# A nanobody interface on the FHA domain of StAR-related lipid transfer protein 9

A loop aspartate on the FHA domain of human StAR-related lipid transfer protein 9 is the meeting point for CDR1 and CDR3 of the nanobody examined here. All structures and outcomes below are computed predictions, and none comes from an assay.

Target sequence: LKEGTTKIGRIDSDQEQDIVLQGQWIERDHCTITSACGVVVLRPARGARCTVNGREVTASCRLTQGAVITLG

Starting nanobody: EVQLVESGGGLVQPGGSLTLSCAASGSIKRIYTEAWYRQAPGKKRELVAGITSLGIRIYMDSVKGRFTISRDNAKNSVYLQMNSLRAEDTAVYYCTASFLDEETGRRHKYWGQGTLVTVSS

In silico complex, binder last:
Amino acid sequence: LKEGTTKIGRIDSDQEQDIVLQGQWIERDHCTITSACGVVVLRPARGARCTVNGREVTASCRLTQGAVITLG
Amino acid sequence: EVQLVESGGGLVQPGGSLTLSCAASGSIKRIYTEAWYRQAPGKKRELVAGITSLGIRIYMDSVKGRFTISRDNAKNSVYLQMNSLRAEDTAVYYCTASFLDEETGRRHKYWGQGTLVTVSS
Repeated sequence: LKEGTTKIGRIDSDQEQDIVLQGQWIERDHCTITSACGVVVLRPARGARCTVNGREVTASCRLTQGAVITLG
Repeated sequence: EVQLVESGGGLVQPGGSLTLSCAASGSIKRIYTEAWYRQAPGKKRELVAGITSLGIRIYMDSVKGRFTISRDNAKNSVYLQMNSLRAEDTAVYYCTASFLDEETGRRHKYWGQGTLVTVSS
């Protein structure tokens, strides 16, 4: 399990993004996925549309192995 | 220092299927996120799907249920299975890979050459 953070957001962010998004439902710094100490957490930005395994999430959410995330 | 080669594009009828492949070579141990983007004529390049080194799969809502991203670590390859194709899926599809340079903290993204998918009667 590789530790680190995947940054997901628009190109106009101050942050370099690993996954670049665009569209009307996409926030500047849309979300992050962080792995540390064997735990993987999705952190959506306020207002960012995200689902995890088909369920909408608005707060930090632990991810299981192989989780499927939908954006926008 | 990373090379990405896409394949599998072509002409397909609406409702058809294609599998895109992306083979990575070079300094591939440092890759931690891979993704497919597409660009249709006259439109901005957009994400289609991504996969992290942890196997987390990410889809834009427009392709959910029709496209599947997967990775074969033994072959250092990422695939995009595209089903139920529509005319609006016509685009050049690009494979990308990202890694973090731990010495500088900079993120680097590599792009393939692109493979054309045309969905037309």

Numbering runs sequentially along each chain and follows no antibody scheme. The aspartate is target Asp18, contacted at the start by binder Tyr32, Ser98, Arg107 and Lys109. Elsewhere, binder residues 57 to 61, running from CDR2 into the framework, pair backbone to backbone with target Ala67 to Leu71. Each design is made from, and compared with, the baseline, meaning the best sequence up to that point.

## CDR1, CDR2 and the paired strand

Introducing Y32H, L54H, G55D and R57L into the binder raises its predicted affinity for the target. In CDR2, His54 keeps the leucine's contacts with target Leu1 and Val40 and adds a hydrogen bond to Ser35, while binder Asp55 bonds to target Gln65 and, through its backbone, Gly66. Binder Leu57 preserves the strand pairing, and His32 in CDR1 has only glancing contacts where tyrosine bonded to target Asp18. The new polar contacts may explain the gain, but no mutation can be credited alone. This design becomes the baseline.

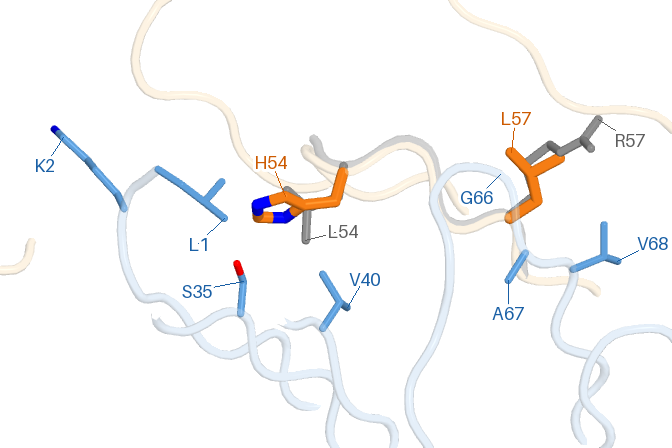
L54H and R57L near target Leu1, Ser35, Val40 and Val68, with old side chains in gray, new ones in orange and target residues in blue. The close-ups each come from a single predicted structure, whose polar contacts are dashed; the text goes by what most predictions agree on, which may be fewer bonds.

The variant with K29S, H54L, L57P and S98L, spanning all three CDRs, is expected to bind far less tightly than the baseline. Its placement on the target is too uncertain for contacts to be read. Proline is a plausible cause, since it lacks the amide hydrogen that binder residue 57 offers for strand pairing, but its effect is not isolated. The baseline stands.

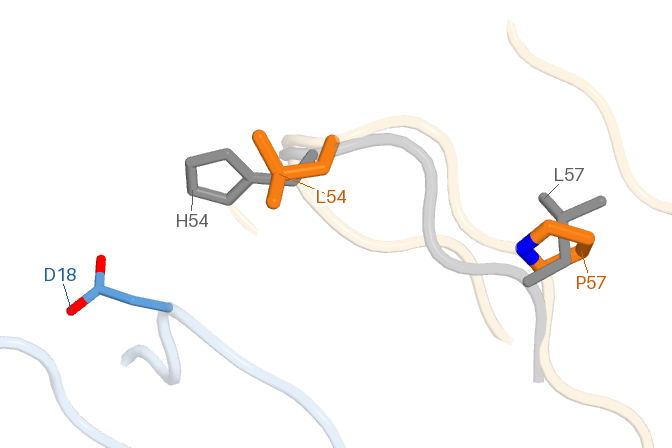
H54L and L57P, with the previous binder laid onto the new pose and target Asp18 drawn.

Computed for T33R in CDR1: weaker binding to the target. Binder Thr33 hydrogen-bonds to target Thr6 and rests against Thr6 and Ile19. Arginine retains the bond and reaches target Asp18, but leaves Ile19 and forms no salt bridge. A long, charged side chain seems poorly suited to this partly nonpolar spot, and it is not kept.

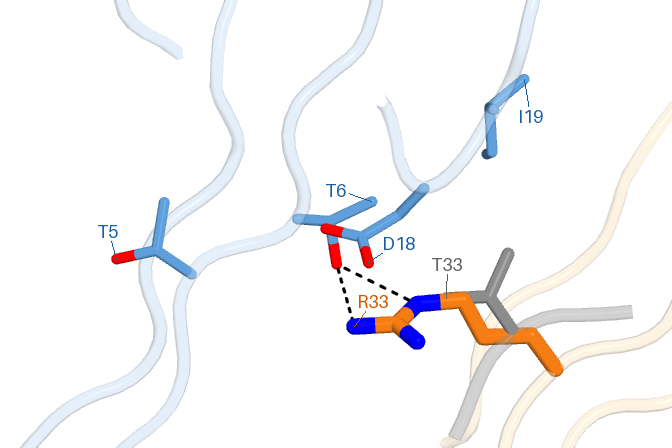
T33R beside target Thr5, Thr6, Asp18 and Ile19.

Introducing T52L into CDR2 leaves predicted affinity about the same. Threonine only grazes target Thr6 and Ile33, and leucine lies just as loosely near target Ile19 and Ile33. The larger side chain apparently finds no snug fit, and the baseline retains threonine.

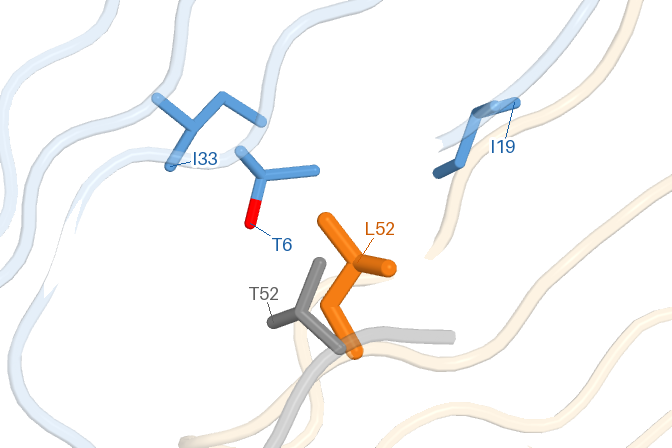
T52L beside target Thr6, Ile19 and Ile33.

The T33V variant is expected to bind more tightly than the baseline. Valine has nearly the shape of threonine, with a methyl in place of the hydroxyl. It gives up the hydrogen bond to target Thr6, still lies against Thr6 and Ile19, and adds contact with Asp18. Together with the arginine result, this suggests that compact nonpolar packing matters more here than the bond. Val33 joins the baseline.

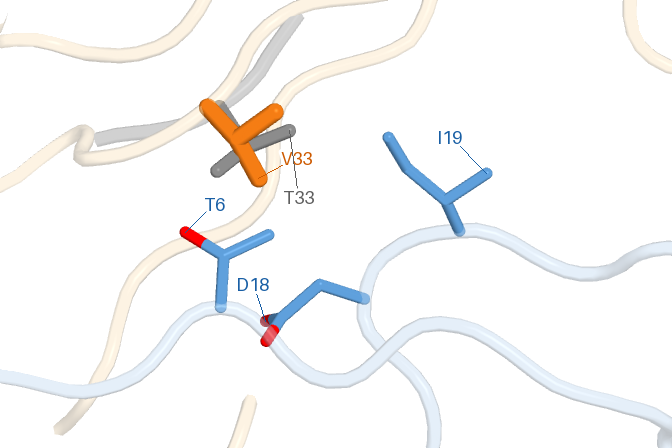
T33V beside target Thr6, Asp18 and Ile19.

Computed for L57M in CDR2: essentially unaltered binding. Methionine reaches target Gly66 while preserving the contact with Val68 and the backbone bonds to Ala67 and Ile69. Arginine, leucine and methionine all support this pairing, which suggests that the position works mainly through its backbone. The binder keeps Leu57.

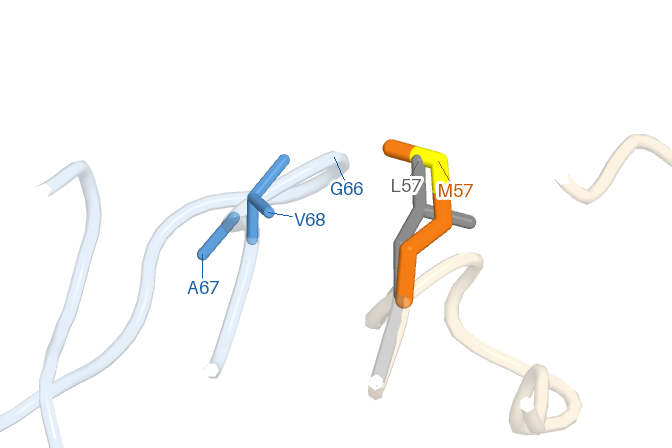
L57M beside target Gly66, Ala67 and Val68.

## CDR3 at the acidic loop, and the CDR2 turn

Introducing K109H into CDR3 slightly raises predicted affinity. Lysine leans on target Asp18 and hydrogen-bonds to its backbone, whereas histidine bonds to the backbone of both Gln17 and Asp18. Binder His32 also shifts its hydrogen bonding from target Asp18 to Thr5 and Thr6. The compact polar ring may suit the loop's backbone better than a flexible lysine does. His109 is carried forward.

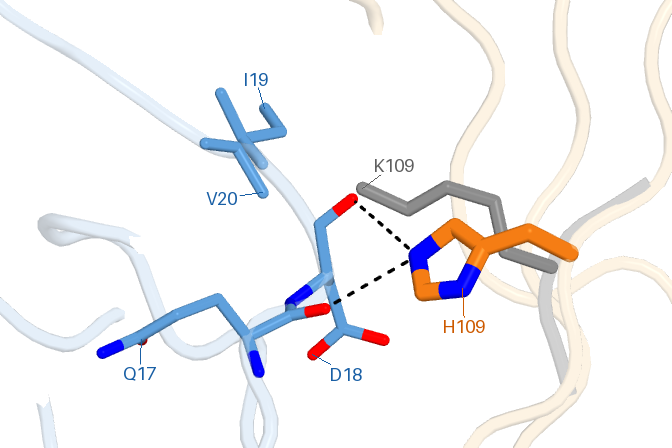
K109H beside target Gln17, Asp18, Ile19 and Val20.

The variant with H54L, D55G, S98L and R106E is predicted to bind about as well as the baseline. The CDR2 turn loses its hydrogen bonds to target Lys2, Ser35, Gln65 and Gly66. In CDR3, Leu98 touches target Asp18 without the serine's bond, and binder Glu106 abandons the arginine's salt bridge to target Glu16. The contacts do not explain why so many losses cost so little, although exposed polar pairs often gain little over bonding with water. None of the mutations is kept.

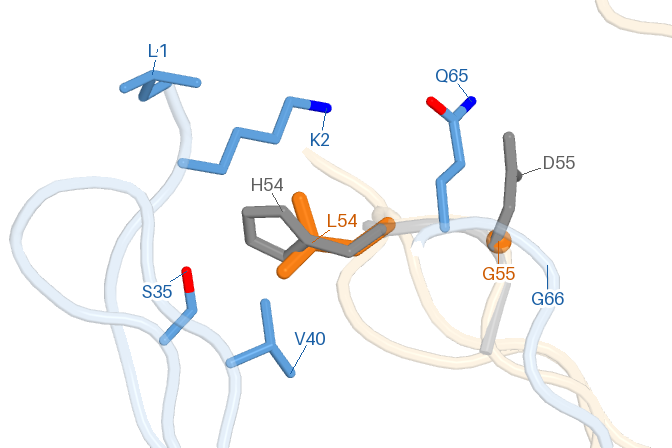
H54L and D55G near target Leu1, Lys2, Ser35, Val40, Gln65 and Gly66.

Computed for H54L, D55G, S98L and R107K together: about the same binding. Binder positions 54, 55 and 98 again shed their side-chain hydrogen bonds. In CDR3, Lys107 loses the arginine's contacts with target Lys7 and Glu16 but preserves the salt bridge to Asp18 and the bond to the Thr5 backbone. A positive charge that reaches the aspartate may therefore be the useful feature. The baseline is unchanged.

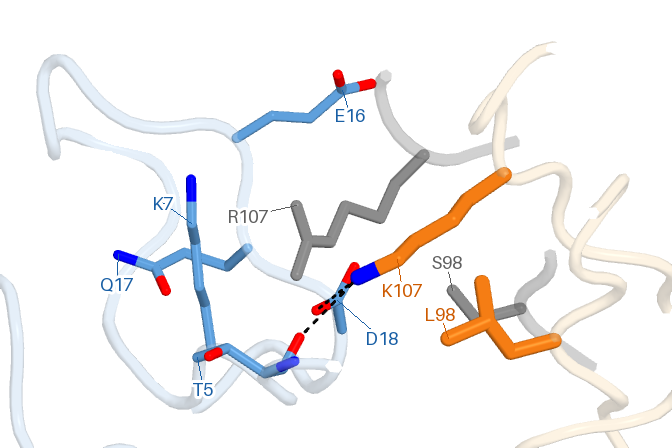
R107K and S98L near target Thr5, Lys7, Glu16, Gln17 and Asp18.

Introducing L57I, S98H, R106D and R107H greatly lowers predicted affinity. Binder Ile57 and His98 make the same kinds of contact as their predecessors. Binder Asp106 loses the salt bridge to target Glu16, and His107 offers target Asp18 a hydrogen bond in place of a salt bridge, while losing the bond to target Thr5. An acid at binder position 106 was tolerated earlier, so the largely neutral His107, or the removal of both arginines beside an acidic loop, is the likelier cause. The effects cannot be separated, and the design is dropped.

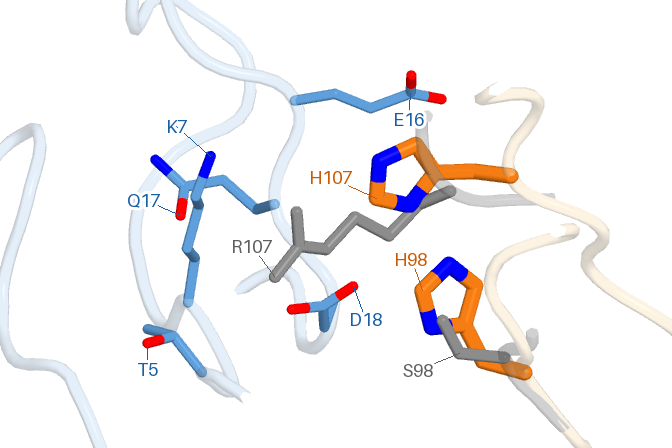
R107H and S98H near target Thr5, Lys7, Glu16, Gln17 and Asp18.

The variant with K29S, H54L, S98V and L100E is expected to bind about as well as the baseline. Binder Lys29 in CDR1 and Leu100 in CDR3 only skim the target, and their replacements make no lasting contact, as befits peripheral positions. Binder Leu54 sits loosely, and Val98 meets target Asp18 without a hydrogen bond. These mutations are not retained.

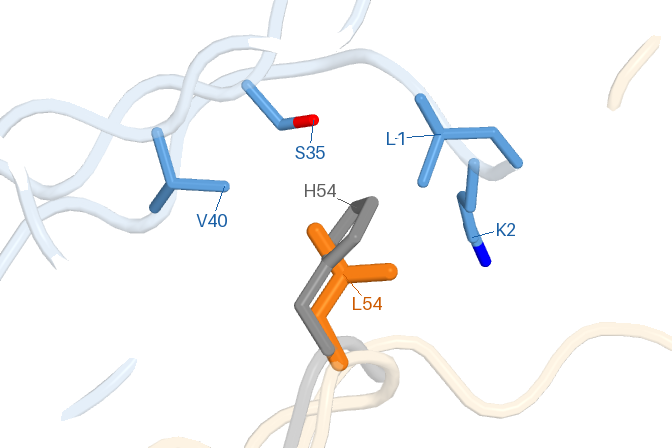
H54L beside target Leu1, Lys2, Ser35 and Val40.

Computed for H54L alone: essentially unaltered binding. Leucine forfeits the histidine's hydrogen bonds to target Ser35 and the Lys2 backbone, as well as its close packing. Those contacts thus appear dispensable in this background, which cautions against crediting L54H for the first design's gain. His54 stays in the baseline.

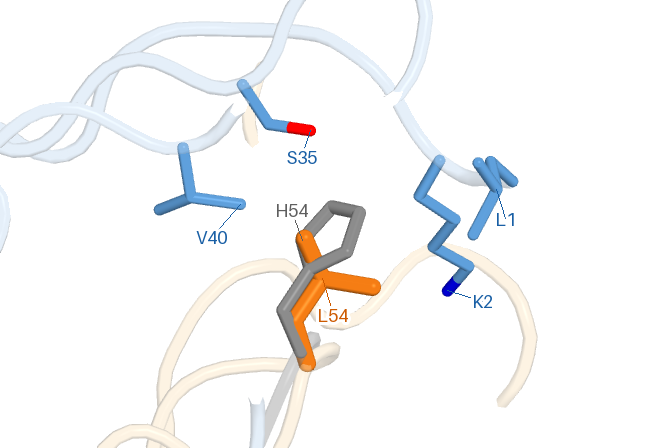
H54L as a single mutation, with target Leu1, Lys2, Ser35 and Val40.

Introducing H109L into CDR3 lowers predicted affinity. Leucine cannot reproduce the histidine's bonds to the backbone of target Gln17 and Asp18, and it merely brushes those residues and Val20. Lysine and histidine both bond to this loop, so the position appears to need a side chain capable of hydrogen bonding. The binder keeps His109.

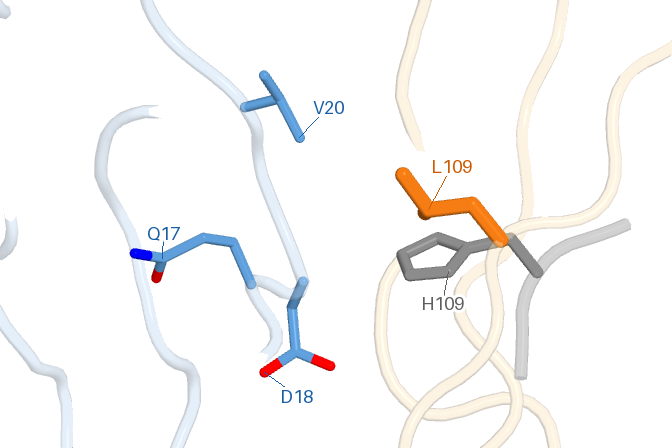
H109L beside target Gln17, Asp18 and Val20.

The D55G variant is predicted to bind slightly less tightly than the baseline. Glycine maintains the CDR2 backbone bond to target Gly66 but has no side chain to reach Gln65. That bond is probably a minor contributor at most, since earlier designs lose it without an evident penalty, including those that combine D55G with other mutations. The binder retains Asp55.

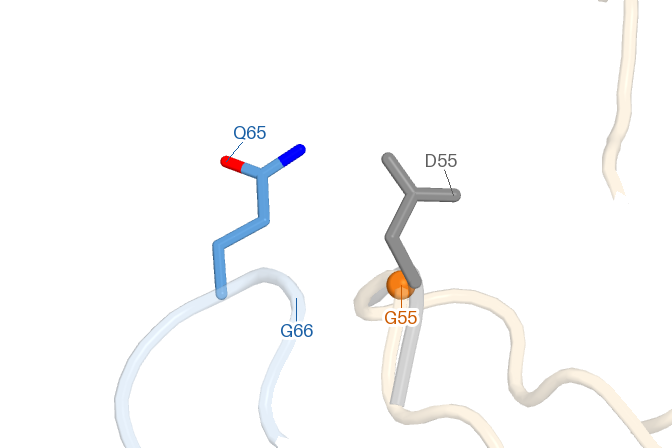
D55G beside target Gln65 and Gly66.

Computed for S98L in CDR3: little change in binding. Serine both touches and hydrogen-bonds to target Asp18, whereas leucine only touches it. The bond may be worth little, or the larger side chain may compensate for it. Ser98 remains in the baseline.

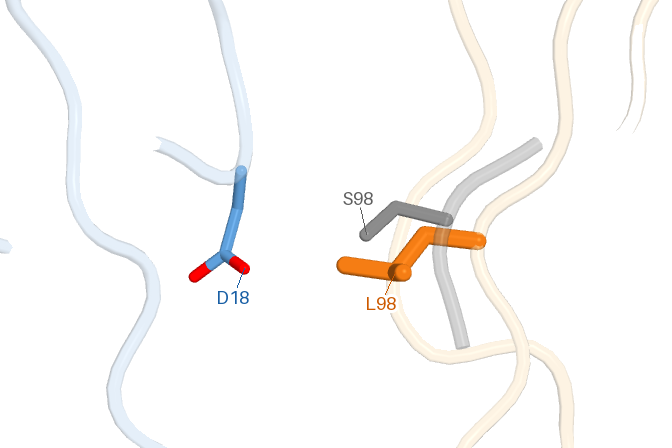
S98L beside target Asp18.

## The CDR1 rim and the face of the paired strand

Introducing R30N into CDR1 slightly raises predicted affinity. Both side chains make only marginal contact with target Lys2. Removing a positive charge near that lysine may ease repulsion, but the contacts do not explain the gain: none is added, and binder His32 and His109 lose their bonds to target Thr6 and the Asp18 backbone, respectively. Asn30 enters the baseline.

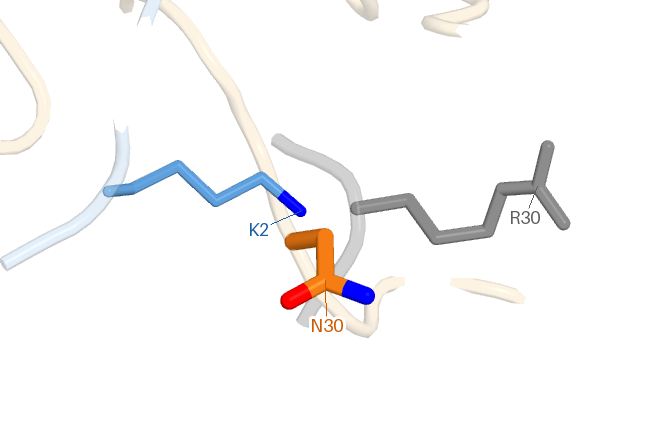
R30N beside target Lys2.

The Y59L variant is expected to bind about as well as the baseline. At this CDR2 position, leucine covers target Val68 as tyrosine does and keeps the backbone bonds to Ile69 and Leu71. The aromatic ring seems unnecessary for the pairing, but its removal brings no advantage, so the binder keeps Tyr59.

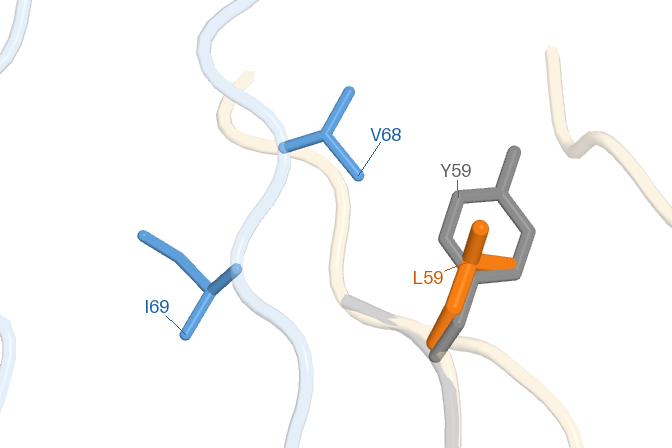
Y59L beside target Val68 and Ile69.

## The whole interface

The best design carries R30N, Y32H, T33V, L54H, G55D, R57L and K109H. It is predicted to bind far more tightly than the starting nanobody, and its interface is modelled with confidence.

Final nanobody: EVQLVESGGGLVQPGGSLTLSCAASGSIKNIHVEAWYRQAPGKKRELVAGITSHDILIYMDSVKGRFTISRDNAKNSVYLQMNSLRAEDTAVYYCTASFLDEETGRRHHYWGQGTLVTVSS

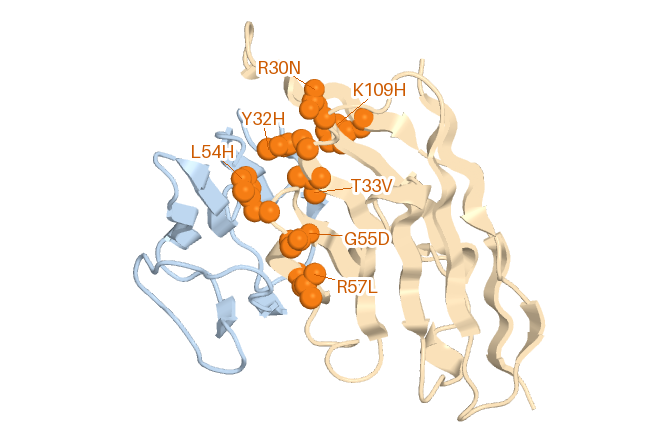
The final complex, with the target in pale blue, the binder in pale orange and side chains that differ from the start as orange spheres.

The predictions favor a binder whose residues 57 to 61 pair with the backbone of target Ala67, Ile69 and Leu71. Side chains at binder positions 57 and 59 can vary while covering target Val68, although proline at 57 is best avoided. Binder Leu47, Ile56, Ile58 and Met60 supply nonpolar contacts, but their importance is untested.

Around target Asp18, the predictions favor a small nonpolar residue such as valine at binder position 33, a hydrogen-bonding residue such as histidine at 109 and, by inference from combined mutations, a positive charge at 107. Neutral asparagine is slightly preferred to arginine at binder position 30, as is aspartate to glycine at 55, while 52, 54 and 98 all accept leucine. The changes to avoid are arginine at 33, leucine at 109 and, probably, removing the positive charges at both 106 and 107 where CDR3 faces the target's acidic loop.